Student: A phenylalanine on one of the target's helices lies against several of the binder's hydrophobic side chains. The target is an IucA/IucC family protein from an unclassified Leisingera, possibly just one domain, and the binder is a 75-residue miniprotein.

Target: MLRLDPAVQALLASGKLRDLGAAGGDFYATSSVRTAYAPDCPWMLNFSIPVRLTNSLRGTLRSELEVGVSMARLLHRLEFTKLSPRFRIIDDPAYLTLDLPGRRESGFEVIFRQNPFTGTQGKGIFNLAALTAGPLPGRSAFLTTPIKRLAAARGQSCAETARLWFEANLDCMLDPVLDLYDRYGIALEAHQQNSLLDLSTGLPSCAYYRDNQGYYITQDAFPRLSALEPSLDDVHA

Starting binder: MKILDKDVVRKKILKFVADHVTSILIQLVDMDDDDDIDEEELDEELEKGEDPEDIREILRDVFDDRIEEREKKEE

In silico complex, binder last:
Amino acid sequence: MLRLDPAVQALLASGKLRDLGAAGGDFYATSSVRTAYAPDCPWMLNFSIPVRLTNSLRGTLRSELEVGVSMARLLHRLEFTKLSPRFRIIDDPAYLTLDLPGRRESGFEVIFRQNPFTGTQGKGIFNLAALTAGPLPGRSAFLTTPIKRLAAARGQSCAETARLWFEANLDCMLDPVLDLYDRYGIALEAHQQNSLLDLSTGLPSCAYYRDNQGYYITQDAFPRLSALEPSLDDVHA
Amino acid sequence: MKILDKDVVRKKILKFVADHVTSILIQLVDMDDDDDIDEEELDEELEKGEDPEDIREILRDVFDDRIEEREKKEE
């Protein structure tokens, strides 16, 4: 906890830092321990909380901050959202941190993540990994009931409804992921855990992707992309 | 963000395509195992008419057609 950090205590004692207490609205933890969400905030907040995810304990790295900003700028300059409006990458376009002497990371790093799910916009949005997880014993797959209900409402067979569902998913997720690679030499390490589908109308209408560290750029595309967004030279490995 | 050889990046995309298509196809083919939902009984006759193997073939054709369309666009 940051209150226990000796450097933070020294700043509090000197008056250079002031504890303002609790502030902000009602934020909820997401499935990621470090990301907080509120339905009335245009930003999700990713905090530098040291957590043990596997065998390591770490907070937010400076490289993670910089990659997020540079990629958001690049994708904005490419106007990718206009080319693929049904596939949205959830950007990390900004961050805040506190510089502490002798530290590369202070623990005060906060990433500002775009929140496309304000108000009622988050209704009907599902994590792809949850949609494709095996059912619990005695339960059906998640998509079974929605597909059967949609088929009945449309007066169509379940097979025809499944075909339409699959085609809509290819339209809003497969094609944009492949287009990003084909057009710009940019690939996502697209895992189902990082992918969300909007199923509010019954069929996938939009997909979202949330991984600002899993970008790959081909060697032959990098010079053109770097010329367009020079900060890429500072953030690649 | 990593800069990689084109062939390495292509393999990563093909892995995603294979994993995504496979996991979705399984979910859409296997729709007959819902034992817990009573509201579904009104539509049970509609549900029982679908052969999972027929659904698998339909979805495979959709995928193959989409890949073929994309390969034509690259030419």
């Amino acid at each position: 906890m940051l209150r226990l950090d000796p450097a933070v205590q020294a700043l509090l004692a000197s008056g250079k830092l002031r504890d303002l207490g609790a502030a902000g609205g009602d934020f909820y933890a997401t499935s990621s321990v470090r990301t907080a969400y509120a339905p009335d905030c245009p930003w999700m907040l990713n905090f530098s909380i040291p957590v043990r995810l596997t065998n390591s304990l770490r907070g937010t790295l400076r490289s993670e901050l910089e990659v997020g900003v540079s990629m958001a700028r690049l994708l904005h300059r490419l106007e990718f959202t206009k080319l693929s409006p049904r596939f949205r990458i959830i950007d990390d376009p900004a961050y805040l941190t506190l510089d502490l002497p002798g530290r590369r990371e202070s623990g005060f790093e906060v990433i500002f993540r775009q929140n496309p799910f304000t108000g009622t916009q988050g209704k009907g949005i599902f994590n792809l990994a949850a949609l494709t997880a095996g059912p619990l014993p005695g339960r059906s797959a998640f998509l079974t009931t929605p597909i059967k209900r949609l088929a009945a409402a449309r007066g169509q067979s379940c097979a025809e409804t499944a075909r339409l569902w699959f085609e809509a998913n290819l339209d809003c997720m497969l094609d944009p992921v492949l287009d990003l690679y084909d057009r710009y030499g940019i690939a996502l390490e697209a895992h189902q855990q990082n992918s969300l589908l909007d199923l509010s109308t019954g069929l996938p209408s939009c997909a979202y992707y949330r991984d600002n560290q899993g970008y790959y750029i081909t060697q032959d595309a990098f010079p053109r992309l770097s010329a367009l967004e020079p900060s890429l030279d500072d953030v690649h490995a | 963000m990593k800069i990689l050889d084109k062939d390495v990046v292509r393999k990563k995309i093909l892995k995603f395509v294979a994993d995504h298509v496979t996991s979705i196809l399984i979910q859409l083919v296997d729709m007959d195992d819902d034992d817990d939902i009573d509201e579904e009984e009104l539509d049970e006759e509609l549900e029982k008419g679908e052969d999972p193997e027929d659904i698998r073939e339909i979805l495979r054709d959709v995928f193959d057609d989409r890949i073929e369309e994309r390969e034509k666009k690259e030419e």

How does the binder sit?

Tutor: Its opening strand pairs with the target's strand at Tyr215 and Ile217, and its first and third helices meet around that phenylalanine, Phe166. Every residue we name above 100 is the target's; the rest are the binder's. All structures and outcomes here are computed, with no experiment behind them. Each trial is compared with the incumbent, the best design so far.

Student: Lys12 rests on Tyr216, and Leu59 on Arg163 and Phe166. Evaluate Lys12Arg with Leu59Phe: better binder, worse, or equivalent?

Tutor: A far worse binder, by prediction. Arg12 adds a hydrogen bond to Tyr216. Phe59 reaches Ile147, Ala162 and Phe166, while Leu28 loses Trp165 and Phe166, and Ile24 loses Trp165. The ring may crowd out its neighbors, though neither mutation is tested alone.

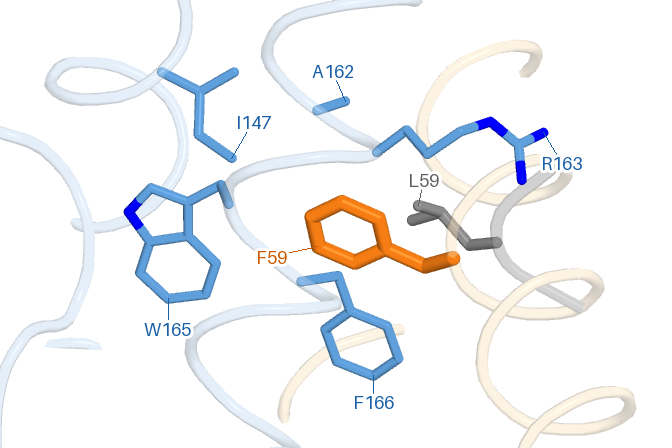
Leu59Phe near Ile147, Ala162 and Phe166, with the old side chain gray, the new one orange and target residues blue. Dashes in these pictures mark polar contacts in a single prediction; a bond that most other predictions lack is treated as absent in the text.

Student: Gln27 hydrogen-bonds to Thr132's backbone. Arg70 lies against Leu178 and forms salt bridges with Asp175, Asp179 and Asp182. What are Gln27Glu and Arg70Phe likely to do to binding?

Tutor: Likely diminish it. Glu27 bonds to Gly134's backbone instead. Phe70 meets Leu178 and Tyr181 but cannot pair with the aspartates. Either change could be responsible.

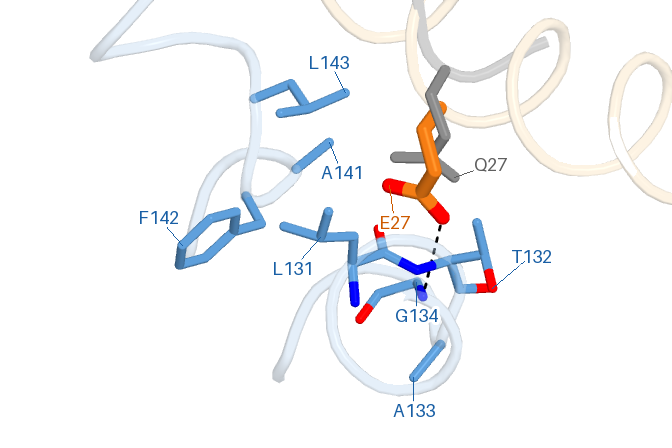
Gln27Glu beside Thr132, Ala133 and Gly134.

Student: Lys12 touches Tyr216, while Glu39 has no lasting target contact. Good or bad for binding: Lys12Asn with Glu39Asp?

Tutor: Neither, in the prediction. Asn12 still touches Tyr216 and Asp39 stays clear, so that contact seems not to need a positive charge.

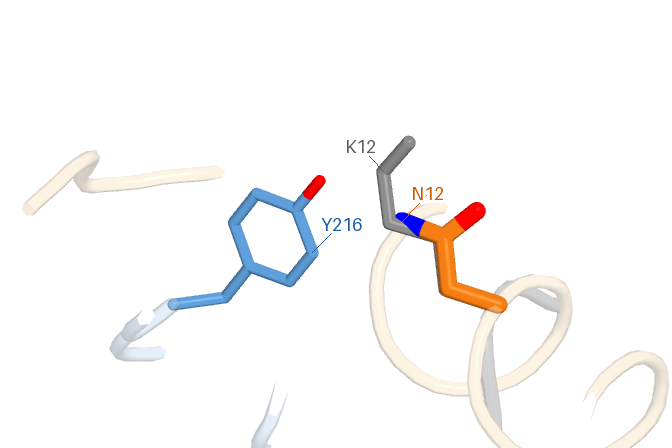
Lys12Asn beside Tyr216.

Student: Ile3 sits against Gln219, Phe222 and His236, and Asp5 grazes Gln219. If the Ile3Val, Asp5Glu variant were built, would it beat the incumbent?

Tutor: Probably not; they are predicted to be even. The smaller Val3 keeps the same partners, and Glu5 settles against Gln219 to no evident benefit.

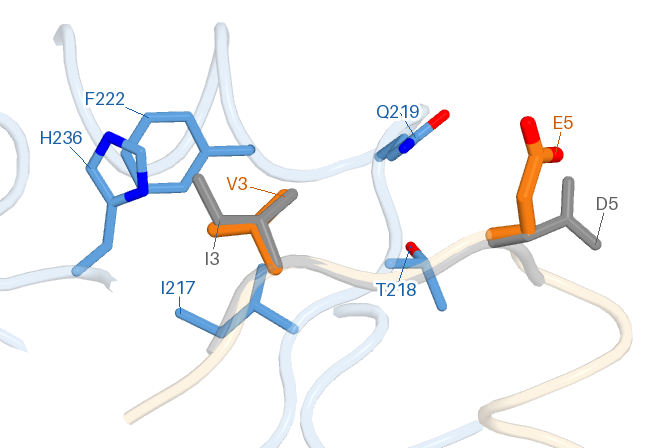
Ile3Val and Asp5Glu near Gln219, Phe222 and His236.

Student: Glu47 is off the interface. Arg66 touches Leu170 and pairs with Asp171 and Asp175. Glu47Gln with Arg66Tyr: keep or toss?

Tutor: Keep; predicted binding improves, and this becomes the incumbent. Gln47 makes no contact. Tyr66 lies across Leu170, Leu174 and Leu178 and hydrogen-bonds to Asp175. A ring with a polar tip plausibly suits leucines bordered by acids, though the mutations come as a pair.

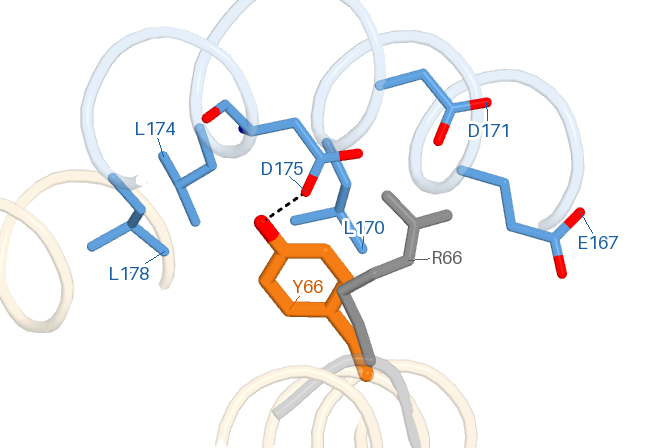
Arg66Tyr among Leu170, Leu174, Asp175 and Leu178.

Student: Asp33 brushes Ser140 and Lys148, and Val62 contacts Arg163, Phe166 and Glu167. How do you rate Asp33Glu with Val62Ile?

Tutor: A worse binder, as modelled. Glu33 loses touch with the target, Ile62 loses Glu167, and Asp34 and Ile37 let go of Thr145. A disturbed binder loop or a poorer fit at 62 could explain it.

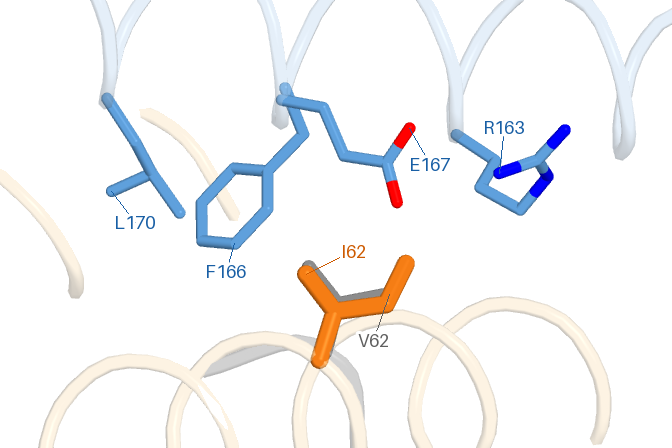
Val62Ile near Arg163, Phe166 and Glu167.

Student: Glu45 has no steady partner, and Tyr66 covers those leucines and bonds to Asp175. What would Glu45Phe with Tyr66Arg do to binding?

Tutor: Likely weaken it, in the prediction. The binder shifts, neither new residue holds a contact, and His20 loses Asn169 and Leu174. Arginine does not recover its earlier salt bridges. This fits tyrosine helping in the incumbent's pose, although Phe45 could also matter.

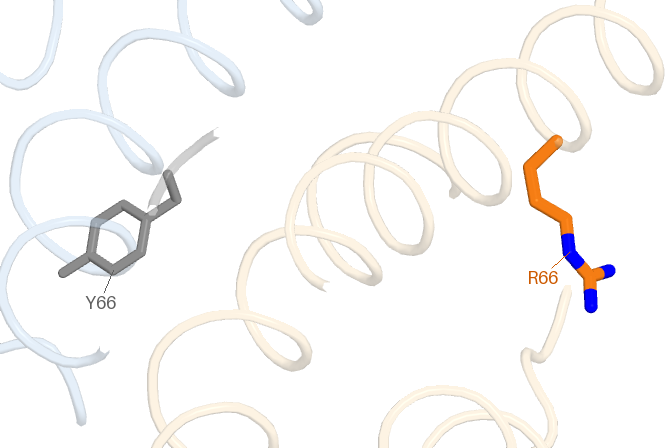
Tyr66Arg, with the old binder laid onto the new pose and no target residue close enough to draw.

Student: Leu42 leans on Lys148, and Arg70 still pairs with its aspartates. Are Leu42Glu and Arg70Phe good or bad?

Tutor: Bad, with predicted binding far worse. Glu42 leaves Lys148, and Phe70 again trades salt bridges for contact with Leu178 and Tyr181. Leu28 also loses Ile147, and Asp34 and Ile37 lose Thr145. The new charge at 42 may unsettle that region, but the blame cannot be divided.

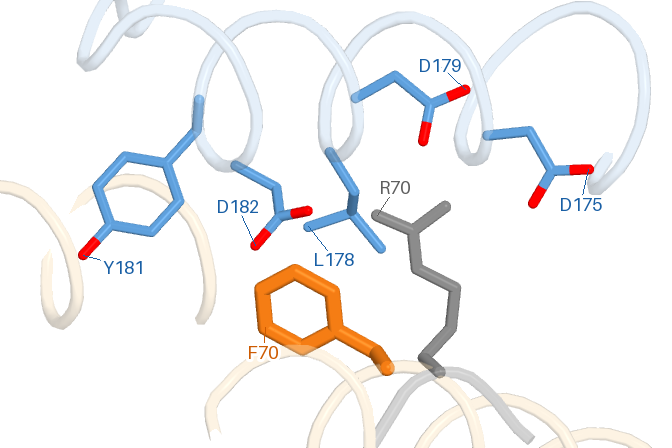
Arg70Phe near Asp175, Leu178, Asp179, Tyr181 and Asp182.

Student: Glu41 is clear of the target, and Ile58 touches Arg163. Would a variant with Glu41Asp and Ile58Met outdo the incumbent?

Tutor: Probably not; the prediction has them level. Asp41 stays clear and Met58 keeps Arg163, suggesting either hydrophobic side chain can lie along that arginine.

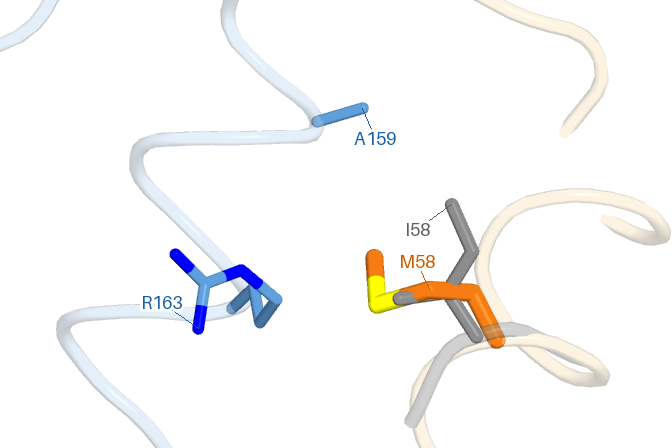
Ile58Met near Ala159 and Arg163.

Student: Leu28 nestles among Ile147, Ala162, Trp165 and Phe166, while Glu45 touches nothing steadily. Keep or toss Leu28Glu with Glu45Gln?

Tutor: Toss; computed binding is far worse. Glu28 only skims Ile147 and Ala162, Ile24 loses Trp165, and Leu25 loses Phe166. Gln45 makes no contact, so the likelier cause is a charge in a hydrophobic pocket, where it would give up water without gaining a partner.

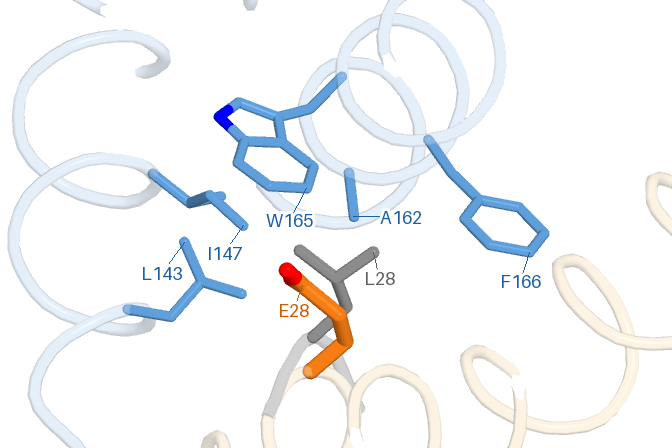
Leu28Glu among Ile147, Ala162, Trp165 and Phe166.

Student: Ile3 has its original partners, and Phe16 rests on Met173 and Ala190. Evaluate Ile3Glu with Phe16Leu.

Tutor: Equivalent, by prediction. Glu3 keeps Gln219 and Phe222, hydrogen-bonds to His236 and makes a backbone bond with Ala237. Leu16 touches Glu189 and Ala190. Position 3 seems to tolerate charge, perhaps because a polar partner is at hand.

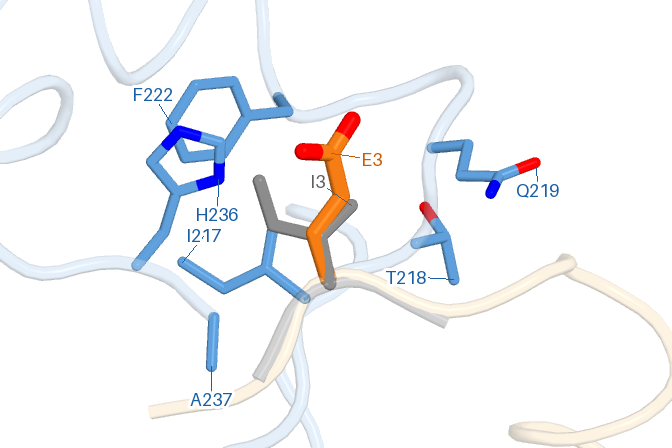
Ile3Glu near Gln219, Phe222, His236 and Ala237.

Student: Again Phe16 lies on Met173 and Ala190, with Arg70 at the aspartates. What is the likely effect of Phe16Ile with Arg70Phe?

Tutor: Enhanced binding, the prediction says, so this is the new incumbent. Ile16 fits against Glu189, Ala190 and His191. The pose shifts and Phe70 has no steady target contact. The third helix now uses other residues: Arg56 pairs with Glu167, Asp171 and Asp175, and Pro52 and Ile55 cover Leu178. Arg70Phe also appeared in losing pairs, so any benefit probably depends on this rearrangement. Neither mutation can take the credit alone.

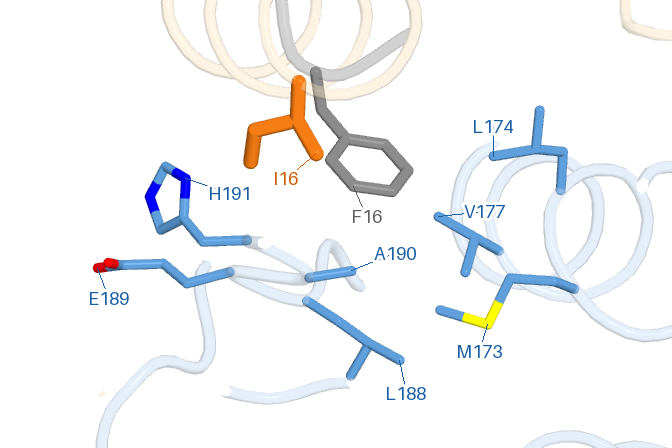
Phe16Ile beside Glu189, Ala190 and His191.

Student: Lys6 touches Thr218. Ser23 touches Thr132 and hydrogen-bonds to Gln192. Good or bad: Lys6Arg with Ser23Gly?

Tutor: Neither, as computed. Arg6 keeps Thr218 and adds a hydrogen bond to Tyr181 and a salt bridge with Asp220, while Gly23 scarcely reaches serine's partners. Gain and loss may cancel, or both may be minor.

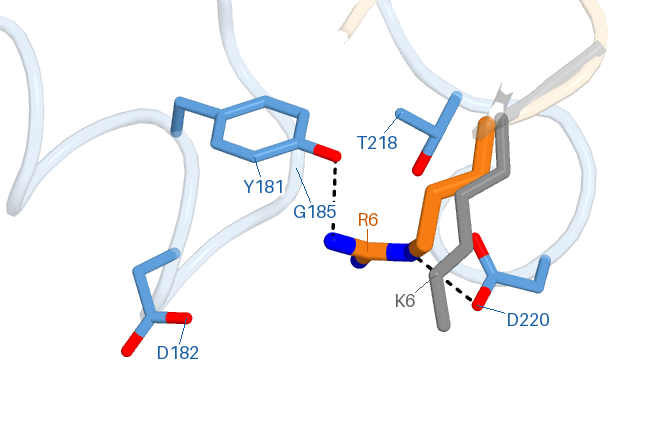
Lys6Arg near Tyr181, Thr218 and Asp220.

Student: His20 contacts Leu128 and Leu174 and hydrogen-bonds to Asn169; Glu74 has no partner. If built, would His20Asn with Glu74Gln bind better than the incumbent?

Tutor: Probably not; expect a tie. Asn20 bonds to Ala190's backbone instead, and Gln74 remains free. One hydrogen bond may substitute for the other, and Leu59 now reaches Leu170 and Leu174.

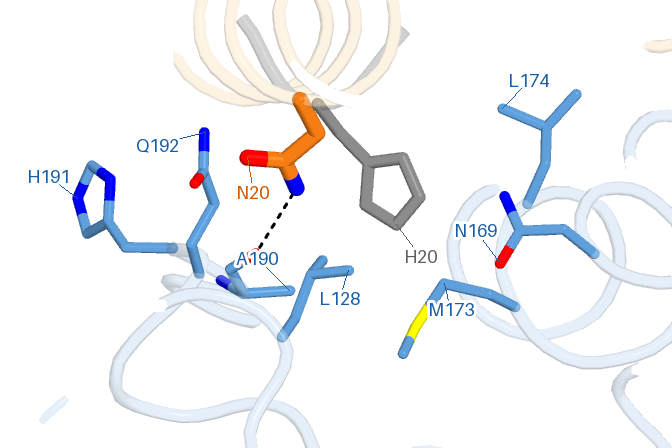
His20Asn near Leu128, Asn169, Leu174 and Ala190.

Student: With Ile3 on Gln219, Phe222 and His236, and His20 back at Asn169, do we keep or toss Ile3Val with His20Asn?

Tutor: Either; predicted binding is about the same, so the incumbent stays. Val3 retains its partners and Asn20 again finds Ala190, which supports some latitude at both positions.

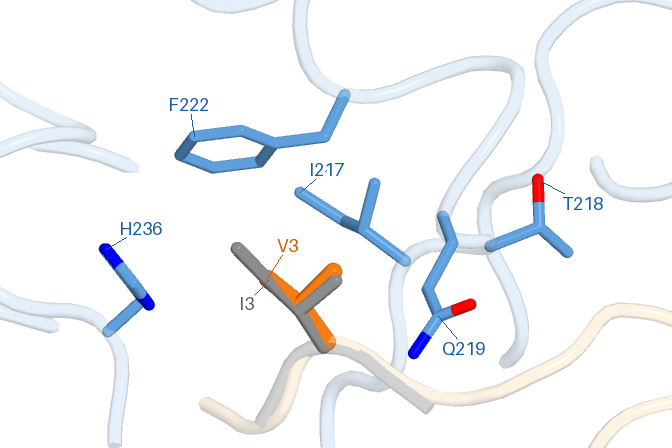
Ile3Val beside Gln219, Phe222 and His236.

Student: Lys12 rests on Tyr216, and Asp35 has no stable contact. Lys12Ile with Asp35Met: better, worse, or equivalent?

Tutor: Equivalent, in the model. Ile12 touches Tyr216 and Met35 finds no partner. That tyrosine appears to accept quite different neighbors.

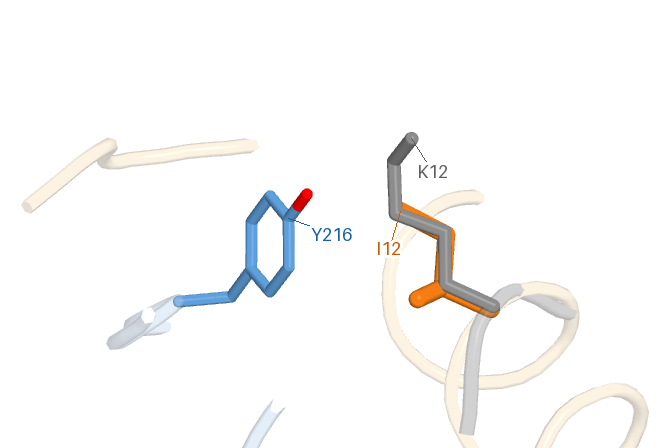
Lys12Ile beside Tyr216.

Student: Which design comes out best overall?

Tutor: The one carrying Phe16Ile, Glu47Gln, Arg66Tyr and Arg70Phe. It is predicted to bind better than the start, and its interface is modelled with confidence.

Final binder: MKILDKDVVRKKILKIVADHVTSILIQLVDMDDDDDIDEEELDEELQKGEDPEDIREILRDVFDDYIEEFEKKEE

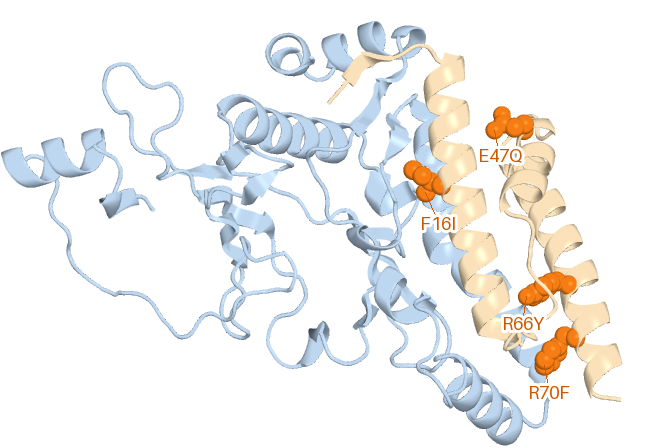
The final complex, target pale blue and binder pale orange, with side chains that differ from the start as orange spheres.

Student: So what does this target want from a binder?

Tutor: The predictions favor backbone pairing from binder residues 2 and 4 to the target strand at Tyr215 through Gln219, and hydrophobic cover around Trp165 and Phe166 from Val21, Ile24, Leu25, Leu28 and Phe63. Ile13 and Val17 cover the patch at Leu174, Val177 and Leu178, while isoleucine at 16 fits beside Ala190.

Polar side chains suit the borders: histidine or asparagine at 20, Gln27 at the target's loop backbone, Arg56 and Arg60 at the acidic patch, and Asp64 opposite Arg163. Tyr66 seems useful in the earlier pose, but neither it nor Phe70 holds a steady contact in the final one. Position 3 accepts several side chains, and 12 accepts lysine, asparagine or isoleucine.

Judging from paired mutations, the predictions argue most against a charge at 28 and, in the earlier pose, a bulky ring at 59 or glutamate at 42.